Student: The target is the BH3125 protein from Bacillales: MKVSSKGEYCLRALIILAKQPERRFTVHELSKHTLVPPPYLEKLLSQLRVLSYITSKRGKGGGYQLSRDARDISMGEVIRQLEGPLAPMSCVSVTSYQSCELEQGCLLKPLWGLVRDTVANVLDQTTLADLIENKLGQRKVK

The starting binder is a nanobody, numbered sequentially along its chain: EVQLVESGGGVVQPGGSLRLSCVASRITISNIRMAWYRQTPGNQRDWLATIQIYGNPLYADSVKGRFTVSRDNAKNTVYLQMNSLRPEDTALYYCRDGRYGYWGQGTLVTVSS

Co-folded model of the target and the binder:
């Protein structure tokens, strides 16, 4: 799993919206808070809208708003939607499995499977609400 | 293909109760956040309740105290117990997995006198 600049910038935008879920933000307001240039941010917001994380409204008083409750938006879900599978290798992907020529008897596959499961556990137990409430500083990963 | 199948919807009078079920297949729900949503025509889906991996279930204010979410991991099933139903609870009810974001096809609940 790798978080691209696209993924990071989308998460920045979601965090800003989640802090004030009843408020609509313009692209320029979000750009100021996220430090993402408006043209690129518009592209990212369009993707978030297609994925149903945000809604938009045109005209005066319009803008972007979080469309789902932050308590029910897991980071694992968001990253899978934006970046694809959490697995470091396709041979351990739950959703995009691909075999490799060395898979039978492969000594690396158990390692990558453990890495994938560890990452998925952390991300799937972490919500957008947990981020904006700063709960991660109090949680330990075993 | 992950599948979520809701059932238990129907017609009920105001003040009545229903229990919805969501049976999952090709996904094990024991370590996944599971949620219930509802939708009326022309509107987006509204979050109602989430059963967490750990800790207490979470509820939207509109249903807190009336709805209870629970799970049976042995049956790979999530439940929504709905009490004190009101006409505004009339909607199509969906379950959703919190790992991959799959939706069921929904089960209709109608609350009418």
């Amino acid at each position: 799993m790798k978080v691209s600049s696209k993924g990071e910038y989308c998460l920045r935008a979601l965090i800003i919206l989640a802090k004030q879920p009843e408020r609509r933000f313009t692209v320029h307001e979000l750009s100021k808070h996220t430090l993402v240039p408006p043209p690129y941010l518009e592209k990212l917001l369009s993707q978030l809208r297609v994925l149903s994380y945000i809604t938009s409204k045109r005209g005066k008083g319009g803008g972007y708003q979080l469309s789902r409750d932050a308590r029910d938006i897991s980071m694992g879900e968001v990253i899978r939607q934006l970046e694809g599978p959490l697995a470091p290798m396709s041979c351990v992907s739950v959703t995009s499995y691909q075999s490799c020529e060395l898979e039978q008897g492969c000594l690396l596959k158990p390692l990558w499977g453990l890495v994938r499961d560890t990452v998925a556990n952390v991300l799937d137990q972490t919500t957008l609400a947990d981020l904006i409430e700063n709960k991660l500083g109090q949680r330990k990963v075993k | 293909e992950v599948q979520l199948v809701e059932s238990g919807g129907g017609v009920v009078q105001p003040g009545g109760s229903l229990r919805l079920s969501c049976v999952a297949s090709r996904i094990t729900i024991s370590n996944i956040r599971m949620a219930w949503y509802r939708q009326t025509p022309g509107n987006q889906r509204d979050w109602l309740a989430t059963i967490q991996i750990y800790g207490n279930p979470l509820y939207a204010d509109s249903v807190k105290g009336r709805f209870t979410v629970s799970r049976d991991n042995a049956k790979n099933t999530v439940y929504l117990q709905m009490n004190s139903l009101r006409p505004e609870d009339t909607a199509l009810y969906y379950c959703r997995d919190g790992r991959y974001g799959y939706w069921g096809q929904g089960t209709l609940v109608t609350v009418s006198s």

Tutor: All structures and effects described here come from computer predictions and may not reflect real binding.

Student: The first variant has the binder edits R33K, L58A and R99N. R33 hydrogen-bonds to the backbone of target R71, L58 grazes that residue, and R99 forms a salt bridge with target D124. Is binding impaired?

Tutor: Yes, it is predicted to be severely impaired, so the starting design remains the baseline. The model cannot place this variant reliably. Asparagine cannot keep the salt bridge, which may contribute.

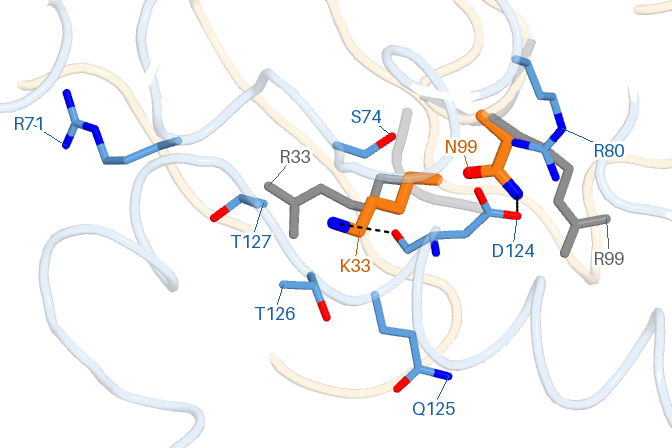
R33K and R99N near target R71, R80 and D124, with old side chains gray, new ones orange and target residues blue. In every panel, a dashed line is a polar contact in that particular model; a bond that most other predictions lack is treated as absent in the text.

Student: Y54 in CDR2 rests against target Q125, while L58 and G101 brush target R71 and E77, respectively. What happens to predicted affinity with Y54F, L58M and G101R?

Tutor: Predicted affinity falls sharply. No dependable binding arrangement emerges, so contacts cannot tell us why.

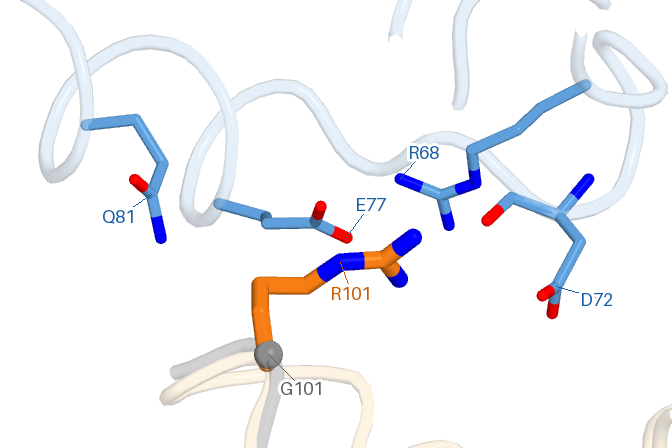
G101R, laid onto the baseline pose, near target R68, E77 and Q81.

Student: Y54T and L58H replace those same neighbours of target Q125 and R71. Is this variant expected to bind less well than the baseline?

Tutor: No, it is predicted to bind much better, and it becomes the baseline. H58 lies against target R71 and D72 and hydrogen-bonds to both, while T54 has no lasting contact. The pose shifts: binder Q44 reaches target R49 and I54, and binder Y37 loses its bond to target D72. Histidine can donate and accept hydrogen bonds, which probably suits this charged pair, though Y54T may also contribute.

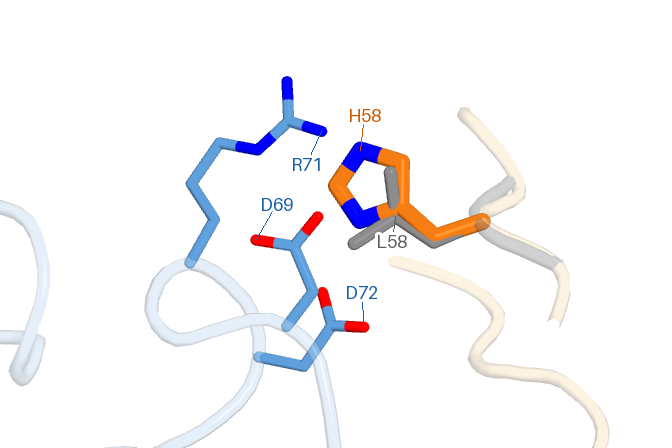
L58H near target D69, R71 and D72, with the old binder laid onto the new pose.

Student: R33 and T50 both touch target D72, T50 with a hydrogen bond, and Y100 leans on target R80 and T95. With R33E, T50L and Y100R, does the binder become less sticky?

Tutor: Yes, far less sticky in the prediction, with no trustworthy pose. Repulsion is plausible, since glutamate would approach target D72 and arginine target R80. Leucine also lacks threonine's hydroxyl.

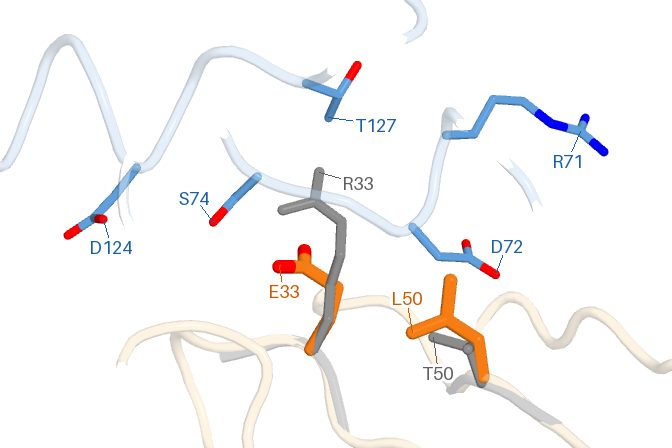
R33E and T50L, laid onto the baseline pose, near target R71 and D72.

Student: I32 has no stable contact, A35 just reaches target R68, and R99 pairs with target D124. What is the expected effect of I32T, A35V and R99K?

Tutor: They are expected to enhance binding, and all three join the baseline. V35 packs against target R68, and binder Y37 gains a hydrogen bond to the backbone of target S52. K99 touches target D124 without the salt bridge, and T32 stays out of contact. Valine may fill a small gap, but its effect is not isolated.

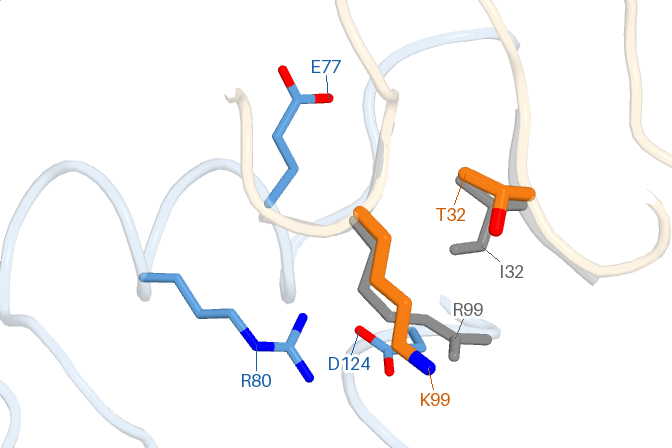
R99K and I32T, with target E77, R80 and D124.

Student: In CDR3, Y100 rests on target R80 and T95, G101 skims target E77 and Q81, and Y102 grazes target T95. Is the Y100W, G101P and Y102F variant an improvement or a regression?

Tutor: A large predicted regression, with no reliable placement. Proline may restrict a loop that needs glycine's flexibility, though either aromatic edit could matter.

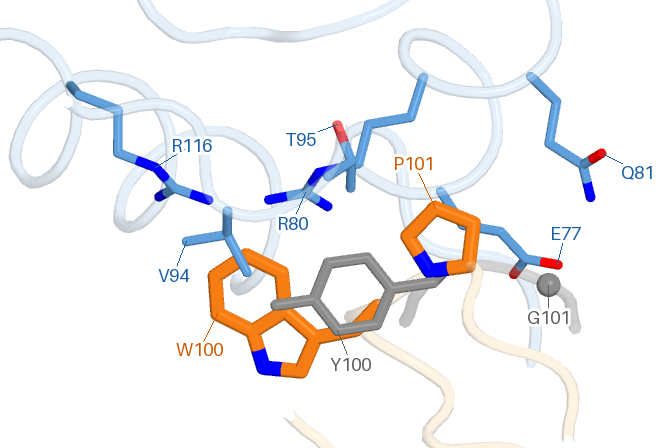
Y100W and G101P near target E77, R80, Q81 and T95.

Student: H58 bonds to target R71 and D72, and K99 touches target D124. Is binding impaired by H58L and K99T?

Tutor: Yes, modelled binding is impaired. L58 contacts target D69 and D72 but makes neither hydrogen bond. T99 keeps a backbone bond to target R80 but no longer reaches D124. Either loss could explain the decline.

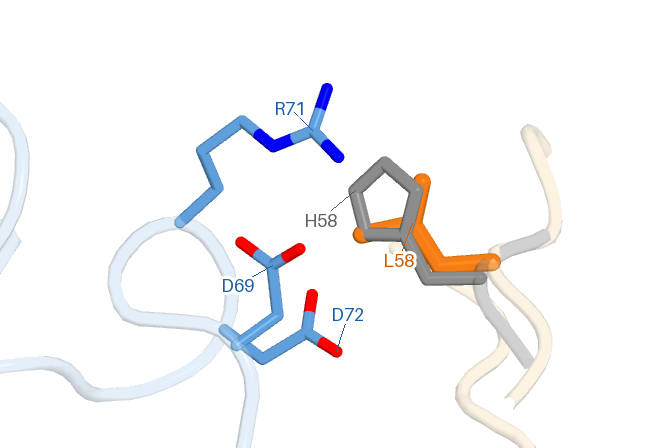
H58L beside target D69, R71 and D72.

Student: T50 bonds to and sits against target D72, while G101 lightly meets target E77 and Q81. What happens to predicted affinity with T50S and G101Y?

Tutor: Computed affinity drops steeply, and the pose becomes uncertain. Tyrosine may be too bulky for glycine's place, and serine keeps the hydroxyl but gives up a methyl group that may aid packing.

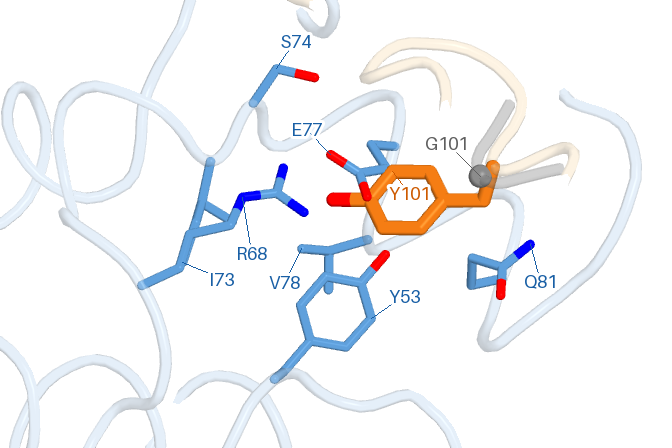
G101Y, laid onto the baseline pose, near target Y53, E77 and Q81.

Student: Q52 and H58 each hydrogen-bond to target R71 and D72, and K99 lies against target D124. Would the variant with Q52T, H58N and K99T be expected to bind less well?

Tutor: Yes, predicted binding is far weaker, without a convincing pose. The replacements are all polar, so perhaps reach and geometry matter as well as polarity.

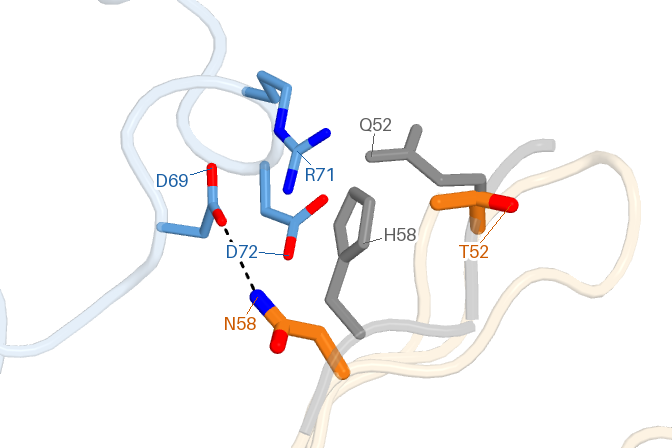
H58N and Q52T beside target D69, R71 and D72.

Student: T54 has no regular partner, H58 bonds to target R71 and D72, and K99 meets target D124. Do T54Y, H58L and K99V make the binder less sticky?

Tutor: Yes, it is predicted to be much less sticky, and its position is unresolved. The edits at 54 and 58 reverse an earlier favorable pair, which probably contributes, and valine may be too short to reach target D124.

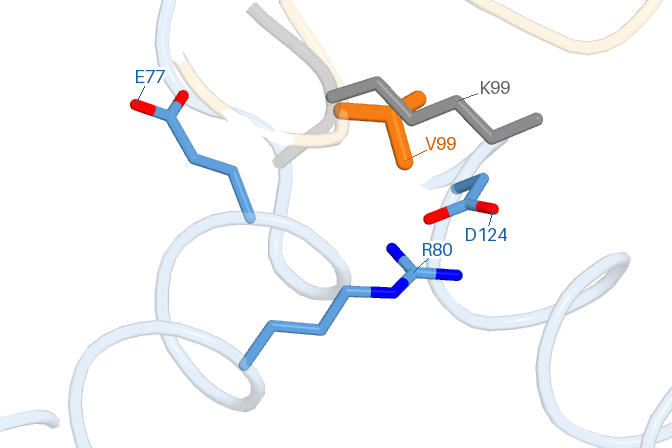
K99V near target E77, R80 and D124.

Student: R96 in CDR3 forms a salt bridge with target E77 and hydrogen-bonds to target Q81 and the L51 backbone. G101 brushes target E77 and Q81. What is the expected effect of R96Y and G101S?

Tutor: They are expected to diminish binding greatly. Neither new residue holds a steady contact, and binder H58 and K99 lose contacts too. Arginine may anchor a network that neutral tyrosine cannot, although G101S could share responsibility.

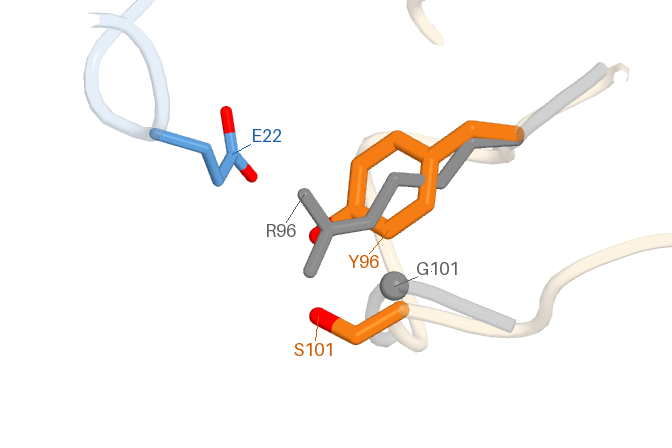
R96Y and G101S with target E22, the old binder laid onto the new pose.

Student: K99 touches target D124, and Y100 lies on target R80 and T95. Is K99I with Y100W an improvement or a regression?

Tutor: A regression, according to the prediction. W100 keeps tyrosine's contacts and adds target V94, while I99 loses target D124. The extra contact may not repay that loss, or the larger ring may itself fit less well.

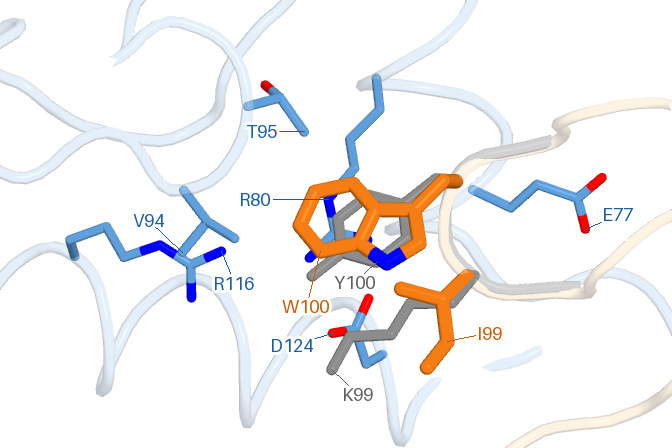
Y100W and K99I near target R80, V94, T95 and D124.

Student: T50 bonds to target D72, R96 pairs with target E77, and the G98 backbone bonds to target S74. Is binding impaired by T50A, R96Y and G98P?

Tutor: Yes, heavily so in the model, which finds no secure pose. Removing a hydroxyl and a positive charge while stiffening the loop could disturb all three interactions.

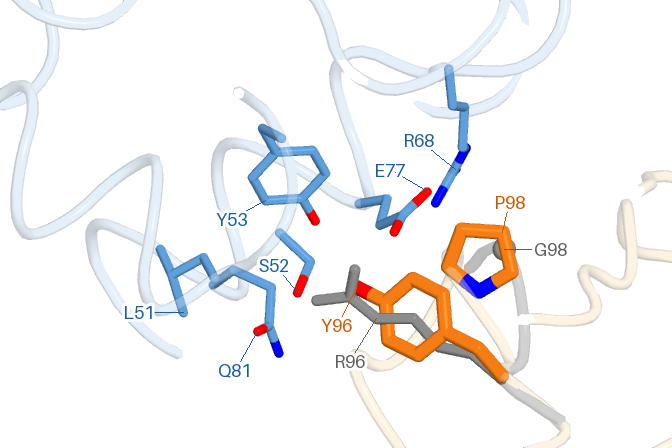
R96Y and G98P, laid onto the baseline pose, near target L51, E77 and Q81.

Student: V35 sits against target R68, T50 bonds to target D72, and Y100 contacts target R80 and T95. What happens to modelled affinity with V35D, T50Q and Y100W?

Tutor: Predicted affinity falls a long way, leaving no reliable contacts to inspect. Aspartate might seem a natural partner for target R68, but burying a charge can be costly, and the two larger side chains may crowd the interface.

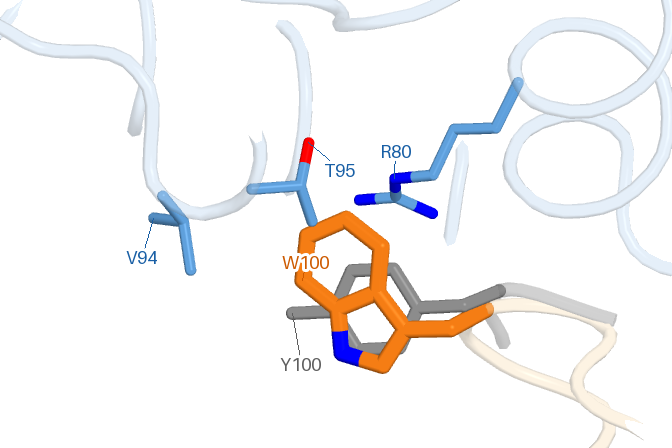
Y100W, laid onto the baseline pose, near target R80, V94 and T95.

Student: T54 has no lasting contact, Y100 rests on target R80 and T95, and Y102 only skims T95. With T54D, Y100F and Y102S, is the variant expected to bind less well?

Tutor: No, it is expected to bind better, and it becomes the baseline. F100 keeps the same packing and the backbone bond to target Q81, suggesting that the hydroxyl is dispensable. D54 and S102 have no steady partners, so the contacts do not explain the gain.

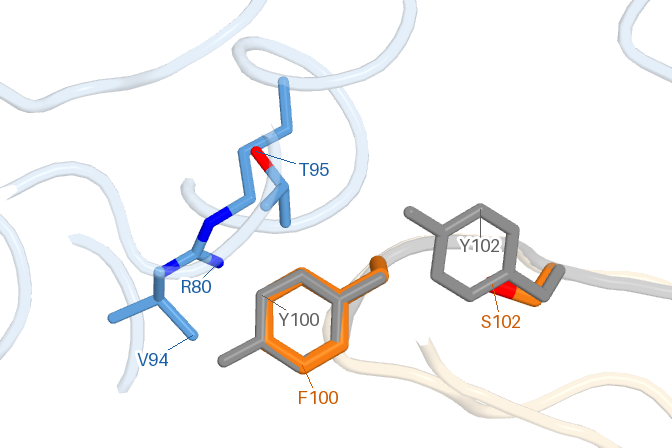
Y100F and Y102S near target R80, V94 and T95.

Student: H58 bonds to target R71 and D72, and F100 leans on target R80 and T95. With H58L and F100Y, does the binder become less sticky?

Tutor: Yes, it is modelled as less sticky. L58 touches target D69, R71 and D72 without hydrogen bonds, and binder W47 loses target D69. Y100 makes the same contacts as phenylalanine, so losing histidine is the likelier cause, though it is not isolated.

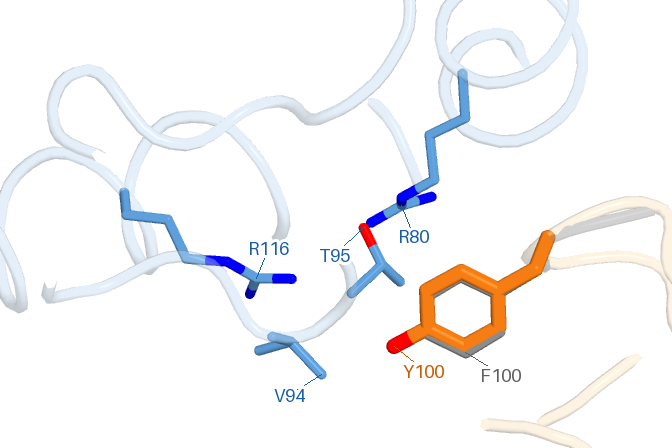
F100Y near target R80, V94, T95 and R116.

Student: R33 lies against target D72, and D97 just reaches target E77. What is the expected effect of R33Q and D97E?

Tutor: They are expected to diminish binding sharply, with no well-defined pose. Glutamine removes a positive charge beside target D72, and the longer glutamate may push negative charge toward target E77.

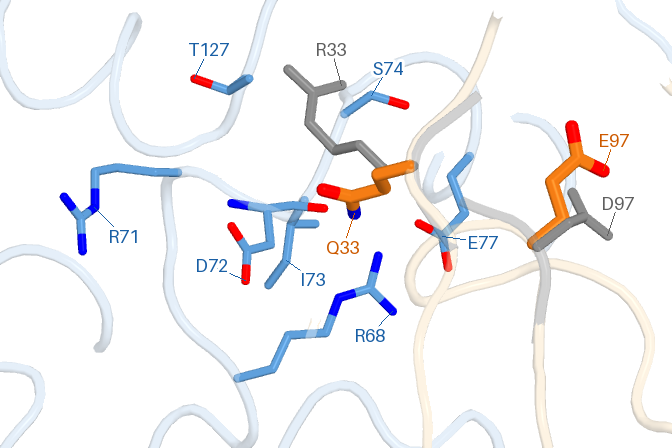
R33Q and D97E, laid onto the baseline pose, near target R71, D72 and E77.

Student: Which design is best overall?

Tutor: The one carrying I32T, A35V, Y54D, L58H, R99K, Y100F and Y102S, which is predicted to bind far better than the start: EVQLVESGGGVVQPGGSLRLSCVASRITISNTRMVWYRQTPGNQRDWLATIQIDGNPHYADSVKGRFTVSRDNAKNTVYLQMNSLRPEDTALYYCRDGKFGSWGQGTLVTVSS

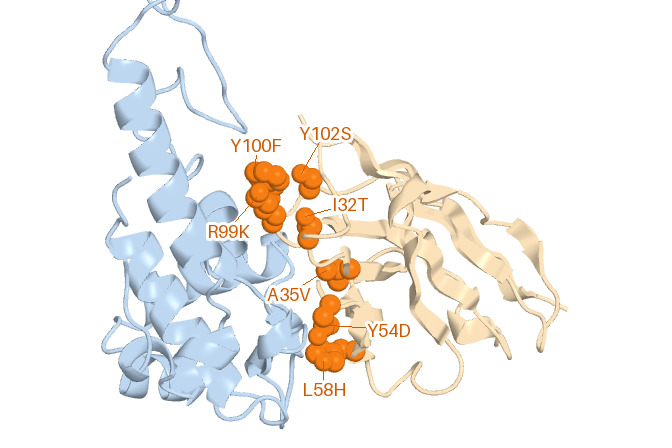
The final complex, with the target pale blue, the binder pale orange and side chains that differ from the start as orange spheres.

Student: What does this target want from a binder?

Tutor: The predictions favor well-placed hydrogen-bonding side chains around target R71 and D72: binder H58, T50 and Q52, with positive R33 alongside. In CDR3, they favor R96 to pair with target E77, G98 for a backbone bond to target S74, a long positive side chain such as K99 to reach target D124, and an aromatic ring such as F100 against target R80 and T95. A compact V35 meets target R68, while the binder's framework residues Y37, Q44, W47 and W103 extend the interface.

They disfavor variants with leucine at binder position 58, shorter uncharged side chains at 99, tryptophan at 100, or replacements for R33, T50, R96 or G101. Because the edits always come in groups, each single-position preference is an inference.